# Shaping a nanobody against a bacterial sugar phosphate isomerase/epimerase

The starting design is a 120-residue nanobody with no clearly predicted resting place on its target, a bacterial sugar phosphate isomerase/epimerase (possibly just one domain of it). All structures and outcomes here are computed, not measured in an experiment.

Target sequence: MEAASYINQFQSKIVCFYFDCGNIMEYGWPDHWIKILGTRIAKVHIKEYSRKIAEKQGRGAGYGVKLLEGDVNWPAVMKALDDIGYNNWTTIEQPGGDSAEGLKDLYNRLTKIHAS

Starting nanobody: QVQLQESGGGLVQAGGSLRLSCAASGSISPLDIMGWYRQAPGKQRELVAHSSIGGETYYADSVKGRFTISRDNAKNTVYLQMNSLKPEDTAVYYCNALEGISPFMMVMYWGQGTQVTVSS

The predicted pose of the binder on its target:
């Protein structure tokens, strides 16, 4: 039920272009998967995940944390993206994107991620 | 799809000035945050300045008082006026933007970068 099962969840060629750093945490480590998928990755989705919370409260609860407050190794992810030559835009998922305060908070967290 | 295009980089002597521009194409609305990062060889990328659509600004301590960010929301363009330039300001400068598309979904865009070289 490993990588093949994960890929089947996306069910189309659009899926082959979309890599979600948070969703992959349920199946492994995002930096490892970036190396495996390589240039097949056309688009990257930045999302946090907490395995710690998921182990206690169920898989869905793991998505309820802000960037840098979960278990994704952002330095390793960013290095892996650099190594495969990814230089496209990204989509980001975090609560609070509908307010000036929420967008400012997100931008500050993304600054730390990209400085790593 | 939004694309960011930087211009205005170049070679300048210490004490001089440059003005960087970054135009966003492909969006009919002003972007929520636009800003500038820089990366010198062998160093980590760092935030230089950013400006929100509402006019709030931020500056890194290393550039406060020397650099001024401004934006023209009608043109979807951000500017960085760089005065009193020092050799340590030498870097590739990247335009960056954040767009909120829903309460939970945002998109971050990067430009290709423009070289700024400050000679002693």
């Amino acid at each position: 039920m490993e990588a093949a099962s994960y890929i089947n969840q996306f069910q189309s060629k659009i899926v082959c272009f979309y890599f979600d750093c948070g969703n992959i945490m349920e199946y492994g480590w995002p930096d490892h998967w970036i190396k495996i998928l390589g240039t097949r990755i056309a688009k990257v989705h930045i999302k946090e995940y907490s395995r710690k919370i998921a182990e206690k409260q169920g898989r869905g609860a793991g998505y309820g944390v802000k960037l840098l407050e979960g278990d994704v190794n952002w330095p390793a992810v960013m290095k892996a993206l650099d190594d495969i030559g990814y230089n496209n835009w990204t989509t980001i998922e975090q609560p609070g994107g509908d307010s000036a305060e929420g967008l400012k908070d997100l931008y500050n967290r993304l600054t730390k991620i990209h400085a790593s | 799809q939004v694309q960011l295009q930087e211009s205005g980089g170049g070679l300048v002597q210490a004490g001089g000035s440059l003005r960087l521009s970054c135009a966003a194409s492909g969006s009919i609305s002003p972007l929520d945050i636009m800003g500038w990062y820089r990366q010198a060889p062998g160093k980590q990328r760092e935030l230089v300045a950013h400006s929100s659509i509402g006019g709030e600004t931020y500056y890194a301590d290393s550039v406060k008082g020397r650099f001024t960010i401004s934006r023209d929301n009608a043109k979807n363009t951000v500017y960085l006026q760089m005065n009193s330039l020092k050799p340590e300001d030498t870097a590739v400068y990247y335009c960056n933007a954040l767009e909120g598309i829903s309460p939970f979904m945002m998109v971050m865009y990067w430009g290709q970068g423009t070289q700024v070289t400050v000679s002693s």

Residues are numbered sequentially along each chain, not by an antibody scheme. Every replacement is made in the nanobody, and each design is compared with its parent, the best design so far.

## CDR3 and the surface it faces

Introduce M106→A in CDR3 and what you get is a large improvement in predicted binding. The nanobody now settles into a definite position, with the backbone of its A106 hydrogen-bonded to that of target I92, on a strand. This bond needs no long side chain, so methionine may simply have been in the way. The design becomes the parent.

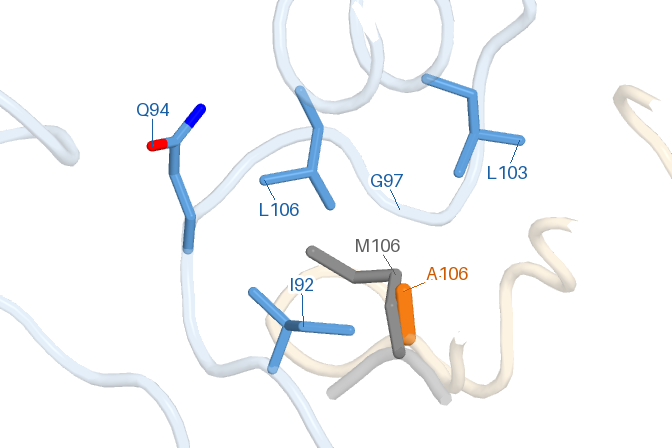
M106→A near target I92, L103 and L106, with the old side chain gray, the new one orange and target residues blue. Throughout, dashed lines are the polar contacts of just the one model drawn; the text goes by what most predictions agree on, which may be fewer bonds.

The predicted grip of the L98→V variant loosens sharply. In the parent, binder L98 nestles against L103, L106 and Y107 on a target helix, but with valine the nanobody cannot be placed reliably. Valine is also hydrophobic, yet probably too short to fill this patch. L98 stays.

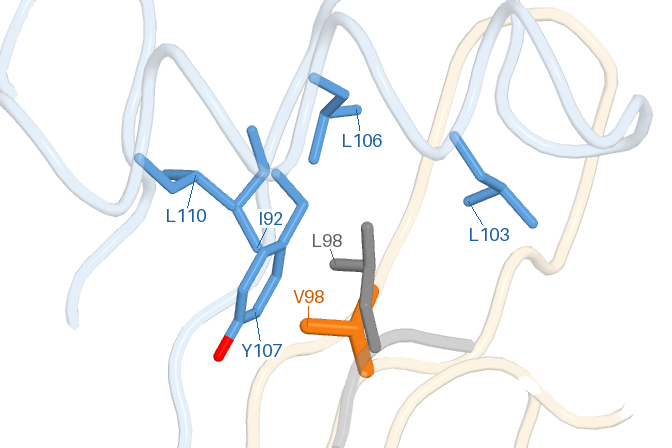
L98→V among target I92, L103, L106, Y107 and L110.

Relative to the parent, S102→N + F104→G leaves the modelled association about the same. Binder N102 only grazes target D98, while G104 keeps the backbone bond to target Q94 and gives up the ring's contact with P95. Hydrogen bonds from binder P103 and Q44 also disappear, at no evident cost. Neither replacement is kept.

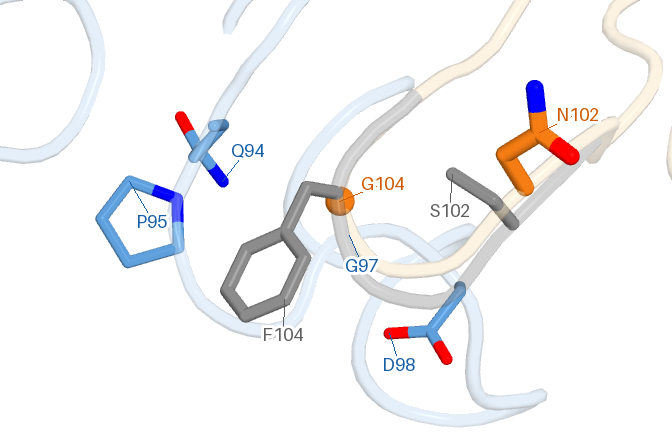
S102→N + F104→G beside target Q94, P95, G97 and D98.

With L98→P, the complex is predicted to form far less readily. Losing the leucine that lay against the target helix again leaves no dependable binding position. Proline lacks leucine's reach and also restricts the backbone, which may distort CDR3. The parent stands.

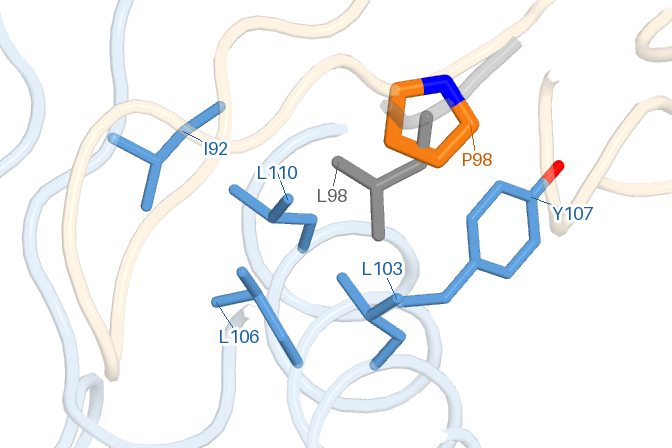
L98→P laid onto the parent's pose, near target L103, L106 and Y107.

Introduce N96→I and predicted binding declines steeply. Binder N96 rests against target Y107 and hydrogen-bonds to it, whereas the isoleucine variant finds no settled position. The missing polar group could be responsible, as could the branched shape. N96 is retained.

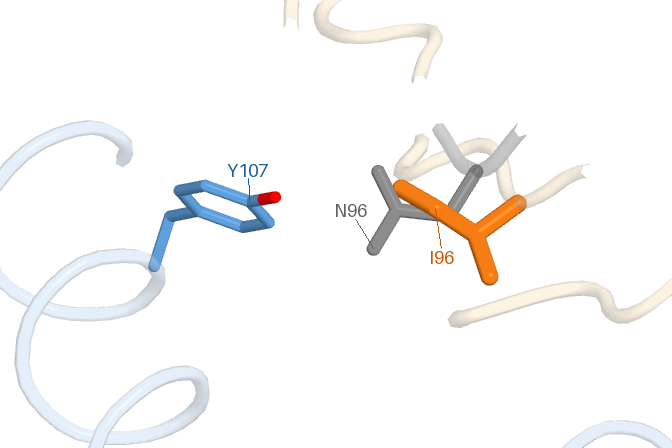
N96→I next to target Y107.

## CDR1, the CDR3 tip and the target's loops

The predicted grip of the I33→Y + P103→G variant tightens. In CDR1, I33 touched target L103 and Y107, while Y33 concentrates on Y107. In CDR3, P103 made backbone bonds to target G96 and G97, while G103 bonds to target D98 and to L103 at the start of the helix. Binder Y37, Q44 and N96 lose hydrogen bonds, but Y37 gains contact with target H114, and F104 with target D98.

Glycine's flexibility may let the loop reseat, and tyrosine may suit its aromatic neighbour, though the effects cannot be separated. Both replacements pass into the new parent.

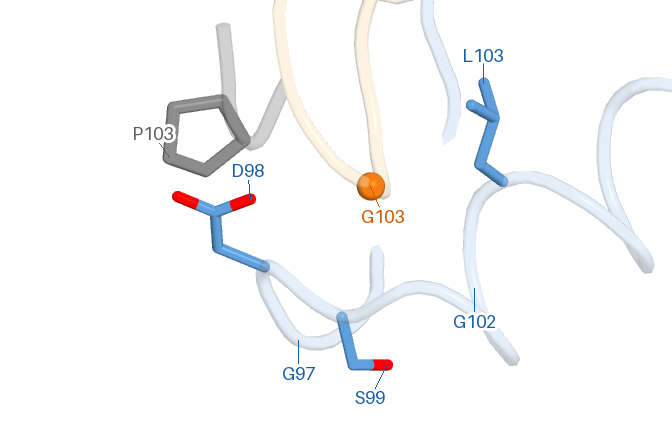
P103→G, with the old binder laid onto the new pose, near target G97, D98 and L103.

Compared with this parent, F104→Y does not appreciably alter the computed association. Tyrosine keeps the backbone bond to target Q94 and the contact with D98, so its hydroxyl seems to add little. A hydrogen bond appears between binder Q1 and target W89 without evident benefit. F104 stays.

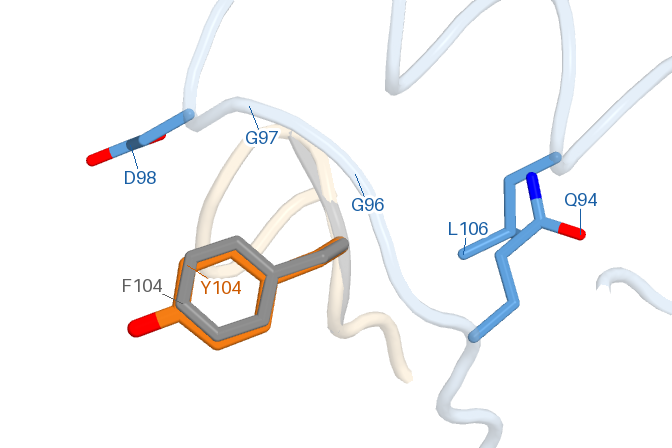
F104→Y near target Q94, G96, G97 and D98.

With F104→Y + V107→I, the complex is expected to form about as readily as before. Binder Y104 again behaves like phenylalanine, and I107 leans on target W89 as valine did. There appears to be room for the extra carbon but no reward for it, and the pair is not adopted.

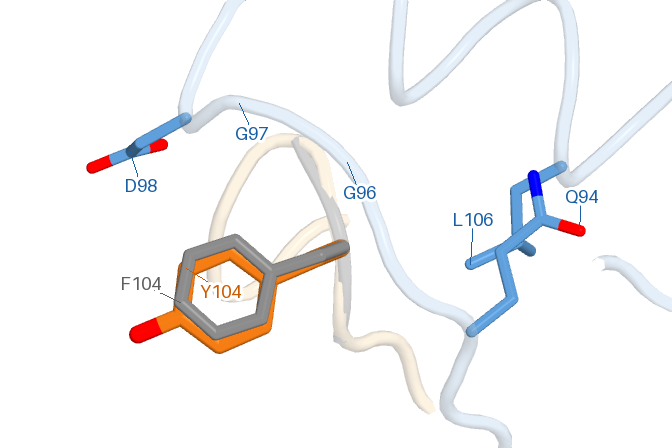
F104→Y, from the design with V107→I, beside target Q94 and D98.

Introduce F104→Y + Y109→F and you get no real shift in predicted binding. Binder position 104 keeps its contacts, and F109 lies against target W89 as tyrosine did, suggesting that this contact has no need of the hydroxyl. The parent is unchanged.

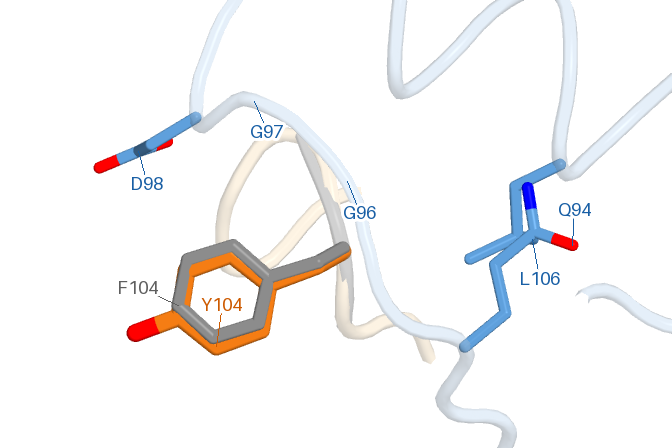
F104→Y, from the design with Y109→F, beside target Q94 and D98.

## The target helix and its neighbouring strand

The modelled grip of the Y33→R + V107→I variant loosens greatly. Binder R33 touches target K104 and Y107, and I107 still meets target W89. Binder Y37 shifts from target H114 to T111, and G103 loses its backbone bond to target L103. Since V107→I was tolerated earlier, arginine is the likelier cause, perhaps because it swaps an aromatic ring for a positive charge beside a lysine. The design is dropped.

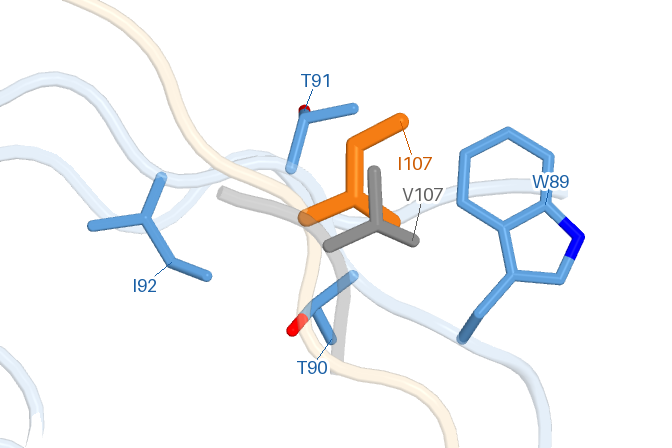
V107→I alongside target W89, T90, T91 and I92.

Relative to the parent, Y33→R + A106→G severely weakens the predicted association. Where binder Y33 met target Y107 and A106 paired with target I92, no reliable arrangement remains. Arginine is already suspect, and glycine may make the pairing segment too floppy. Neither is kept.

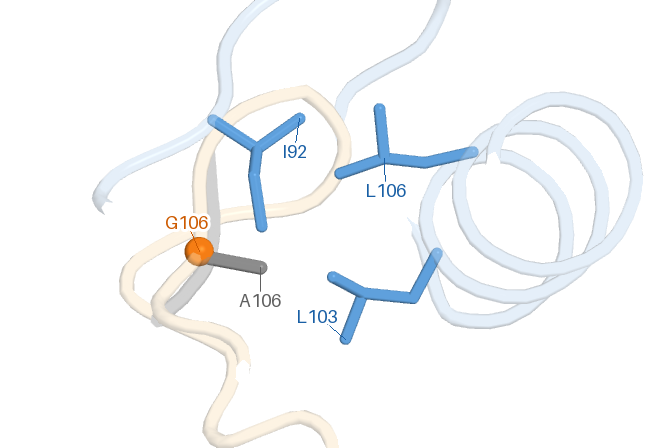
A106→G near target I92, L103 and L106.

With S102→F + M108→W, the modelled complex forms less readily. Binder S102 brushed target D98 and L103, but F102 finds no lasting partner. Binder W108 keeps methionine's backbone bond to target T90 and its contacts with Y107 and L110, while reaching I92 and hydrogen-bonding to H114. These added contacts do not explain the decline, though crowding or an exposed phenylalanine might. The parent stands.

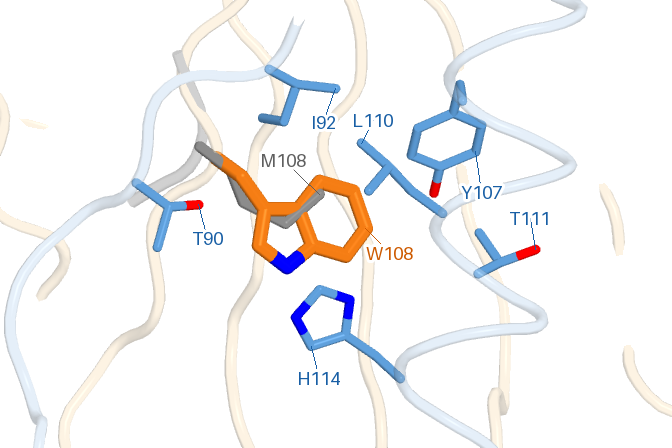
M108→W among target T90, I92, Y107, L110 and H114.

Introduce Y33→W and predicted binding stays about level. Tryptophan rests on target Y107 as tyrosine did, and binder H50 gains a hydrogen bond to that same residue. Either aromatic ring seems to serve, and Y33 remains.

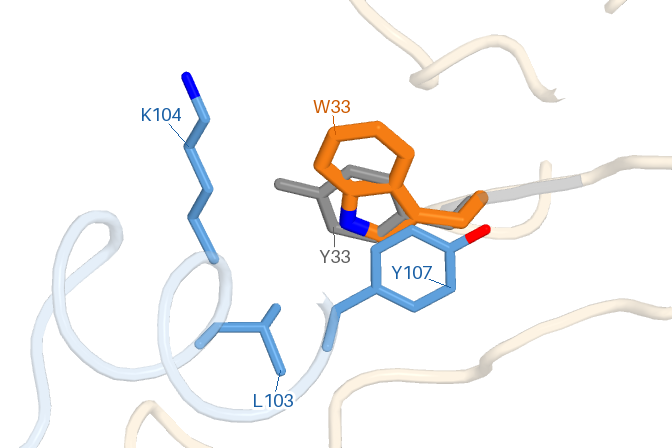
Y33→W facing target L103, K104 and Y107.

The computed grip of the H50→Y + L98→Q variant is far looser. In the parent, H50 in CDR2 touches target Y107, and binder L98 covers target L103 and Y107. The variant has no trustworthy placement. Polar glutamine probably suits this hydrophobic patch poorly, although the bulkier Y50 may contribute. Both are discarded.

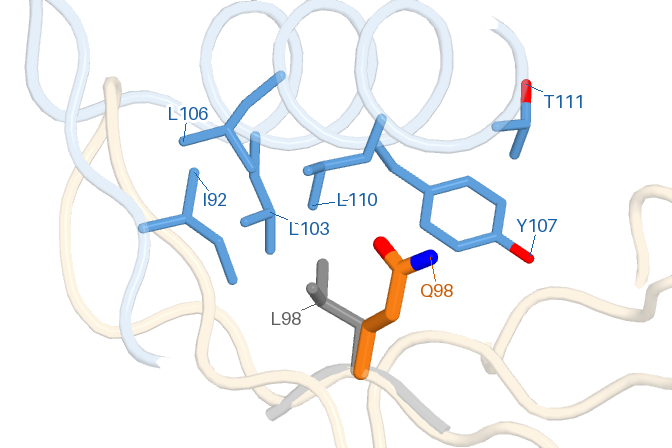
L98→Q laid onto the parent's pose, near target L103, L106, Y107 and L110.

Against the parent, Y33→L weakens the predicted association by a wide margin. Leucine touches target L103 and Y107, and binder Y37 and N96 regain hydrogen bonds, but binder G103 loses its backbone bond to target L103. That bond also vanished with Y33→R + V107→I, so an aromatic residue at 33 may help keep the glycine-bearing tip seated. Y33 stays.

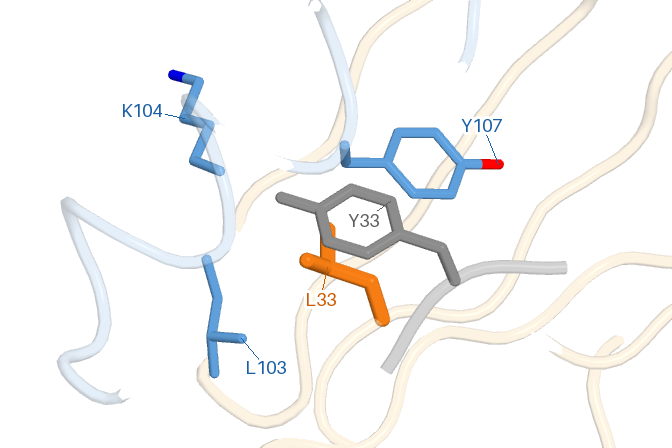
Y33→L facing target L103, K104 and Y107.

## CDR3 along the strand and loop

With M105→Y + M108→A, the complex is predicted to form more readily. Binder M105 only skimmed target I92, E93 and L106, whereas Y105 lies across target strand residues H45, T91 and E93. Binder A108 gives up contact with target Y107 and L110 but keeps the backbone bond to T90. In the framework, Y37 and Q44 gain hydrogen bonds to target H114 and S116 respectively, and R45 forms a salt bridge with target D82.

The flat ring may cover the strands better while alanine lets the framework settle closer, but neither is tested alone. Together they make the new parent.

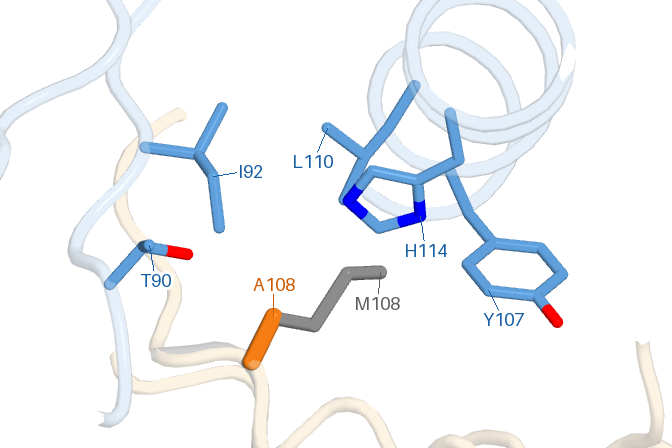
M108→A among target T90, I92, Y107, L110 and H114.

Introduce G103→F and what you get is a decline in predicted binding. Binder F103 contacts target P95, G96 and D98, but its backbone bonds move from target D98 and L103 back to G96 and G97, as with proline. Binder R45 also loses its salt bridge. Glycine may permit a turn that larger residues cannot easily make, and it is retained.

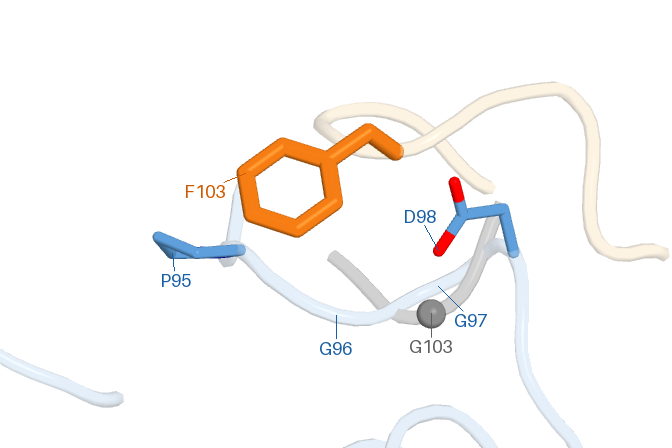
G103→F, with the old binder laid onto the new pose, near target P95, G96, G97 and D98.

## The whole interface

The best design carries I33→Y + P103→G + M105→Y + M106→A + M108→A. It is predicted to bind far better than the start, with a confidently modelled interface.

Final nanobody: QVQLQESGGGLVQAGGSLRLSCAASGSISPLDYMGWYRQAPGKQRELVAHSSIGGETYYADSVKGRFTISRDNAKNTVYLQMNSLKPEDTAVYYCNALEGISGFYAVAYWGQGTQVTVSS

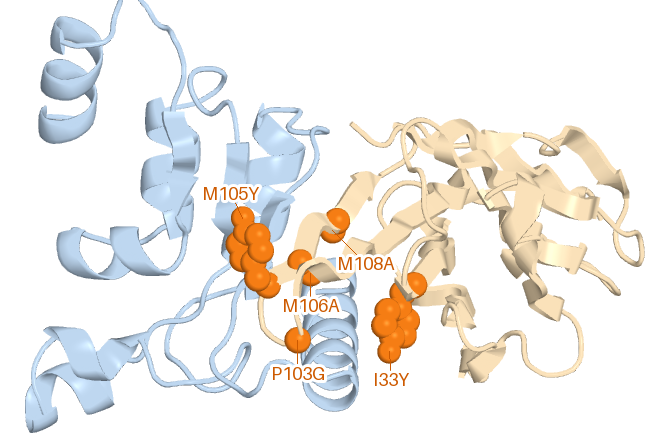
The final complex, with the target pale blue, the binder pale orange and side chains that differ from the start as orange spheres.

The predictions favor a CDR3 that pairs backbone to backbone with the target's strand and adjoining loop, binder positions 104, 106 and 108 meeting target Q94, I92 and T90. Alanine is strongly preferred to methionine at 106, and alanine at 108 works well together with tyrosine at 105. The side chain at 104 is forgiving, and binder positions 107 and 109 accept conservative changes against target W89.

Facing the target helix around L103 and Y107, they favor a binder with leucine at 98, asparagine at 96, and an aromatic ring at 33 combined with glycine at 103. Framework residues Y37, Q44 and R45 add polar contacts, and E56 in CDR2 forms a salt bridge with target K104.

The same predictions argue against shortening binder L98, or using isoleucine at 96, leucine at 33 or phenylalanine at 103. Arginine at 33, glutamine at 98, glycine at 106 and added bulk at 50, 102 and 108 are also suspect, though each appears only in a paired replacement. On this target, a well-seated backbone seems to matter more than extra side-chain contact.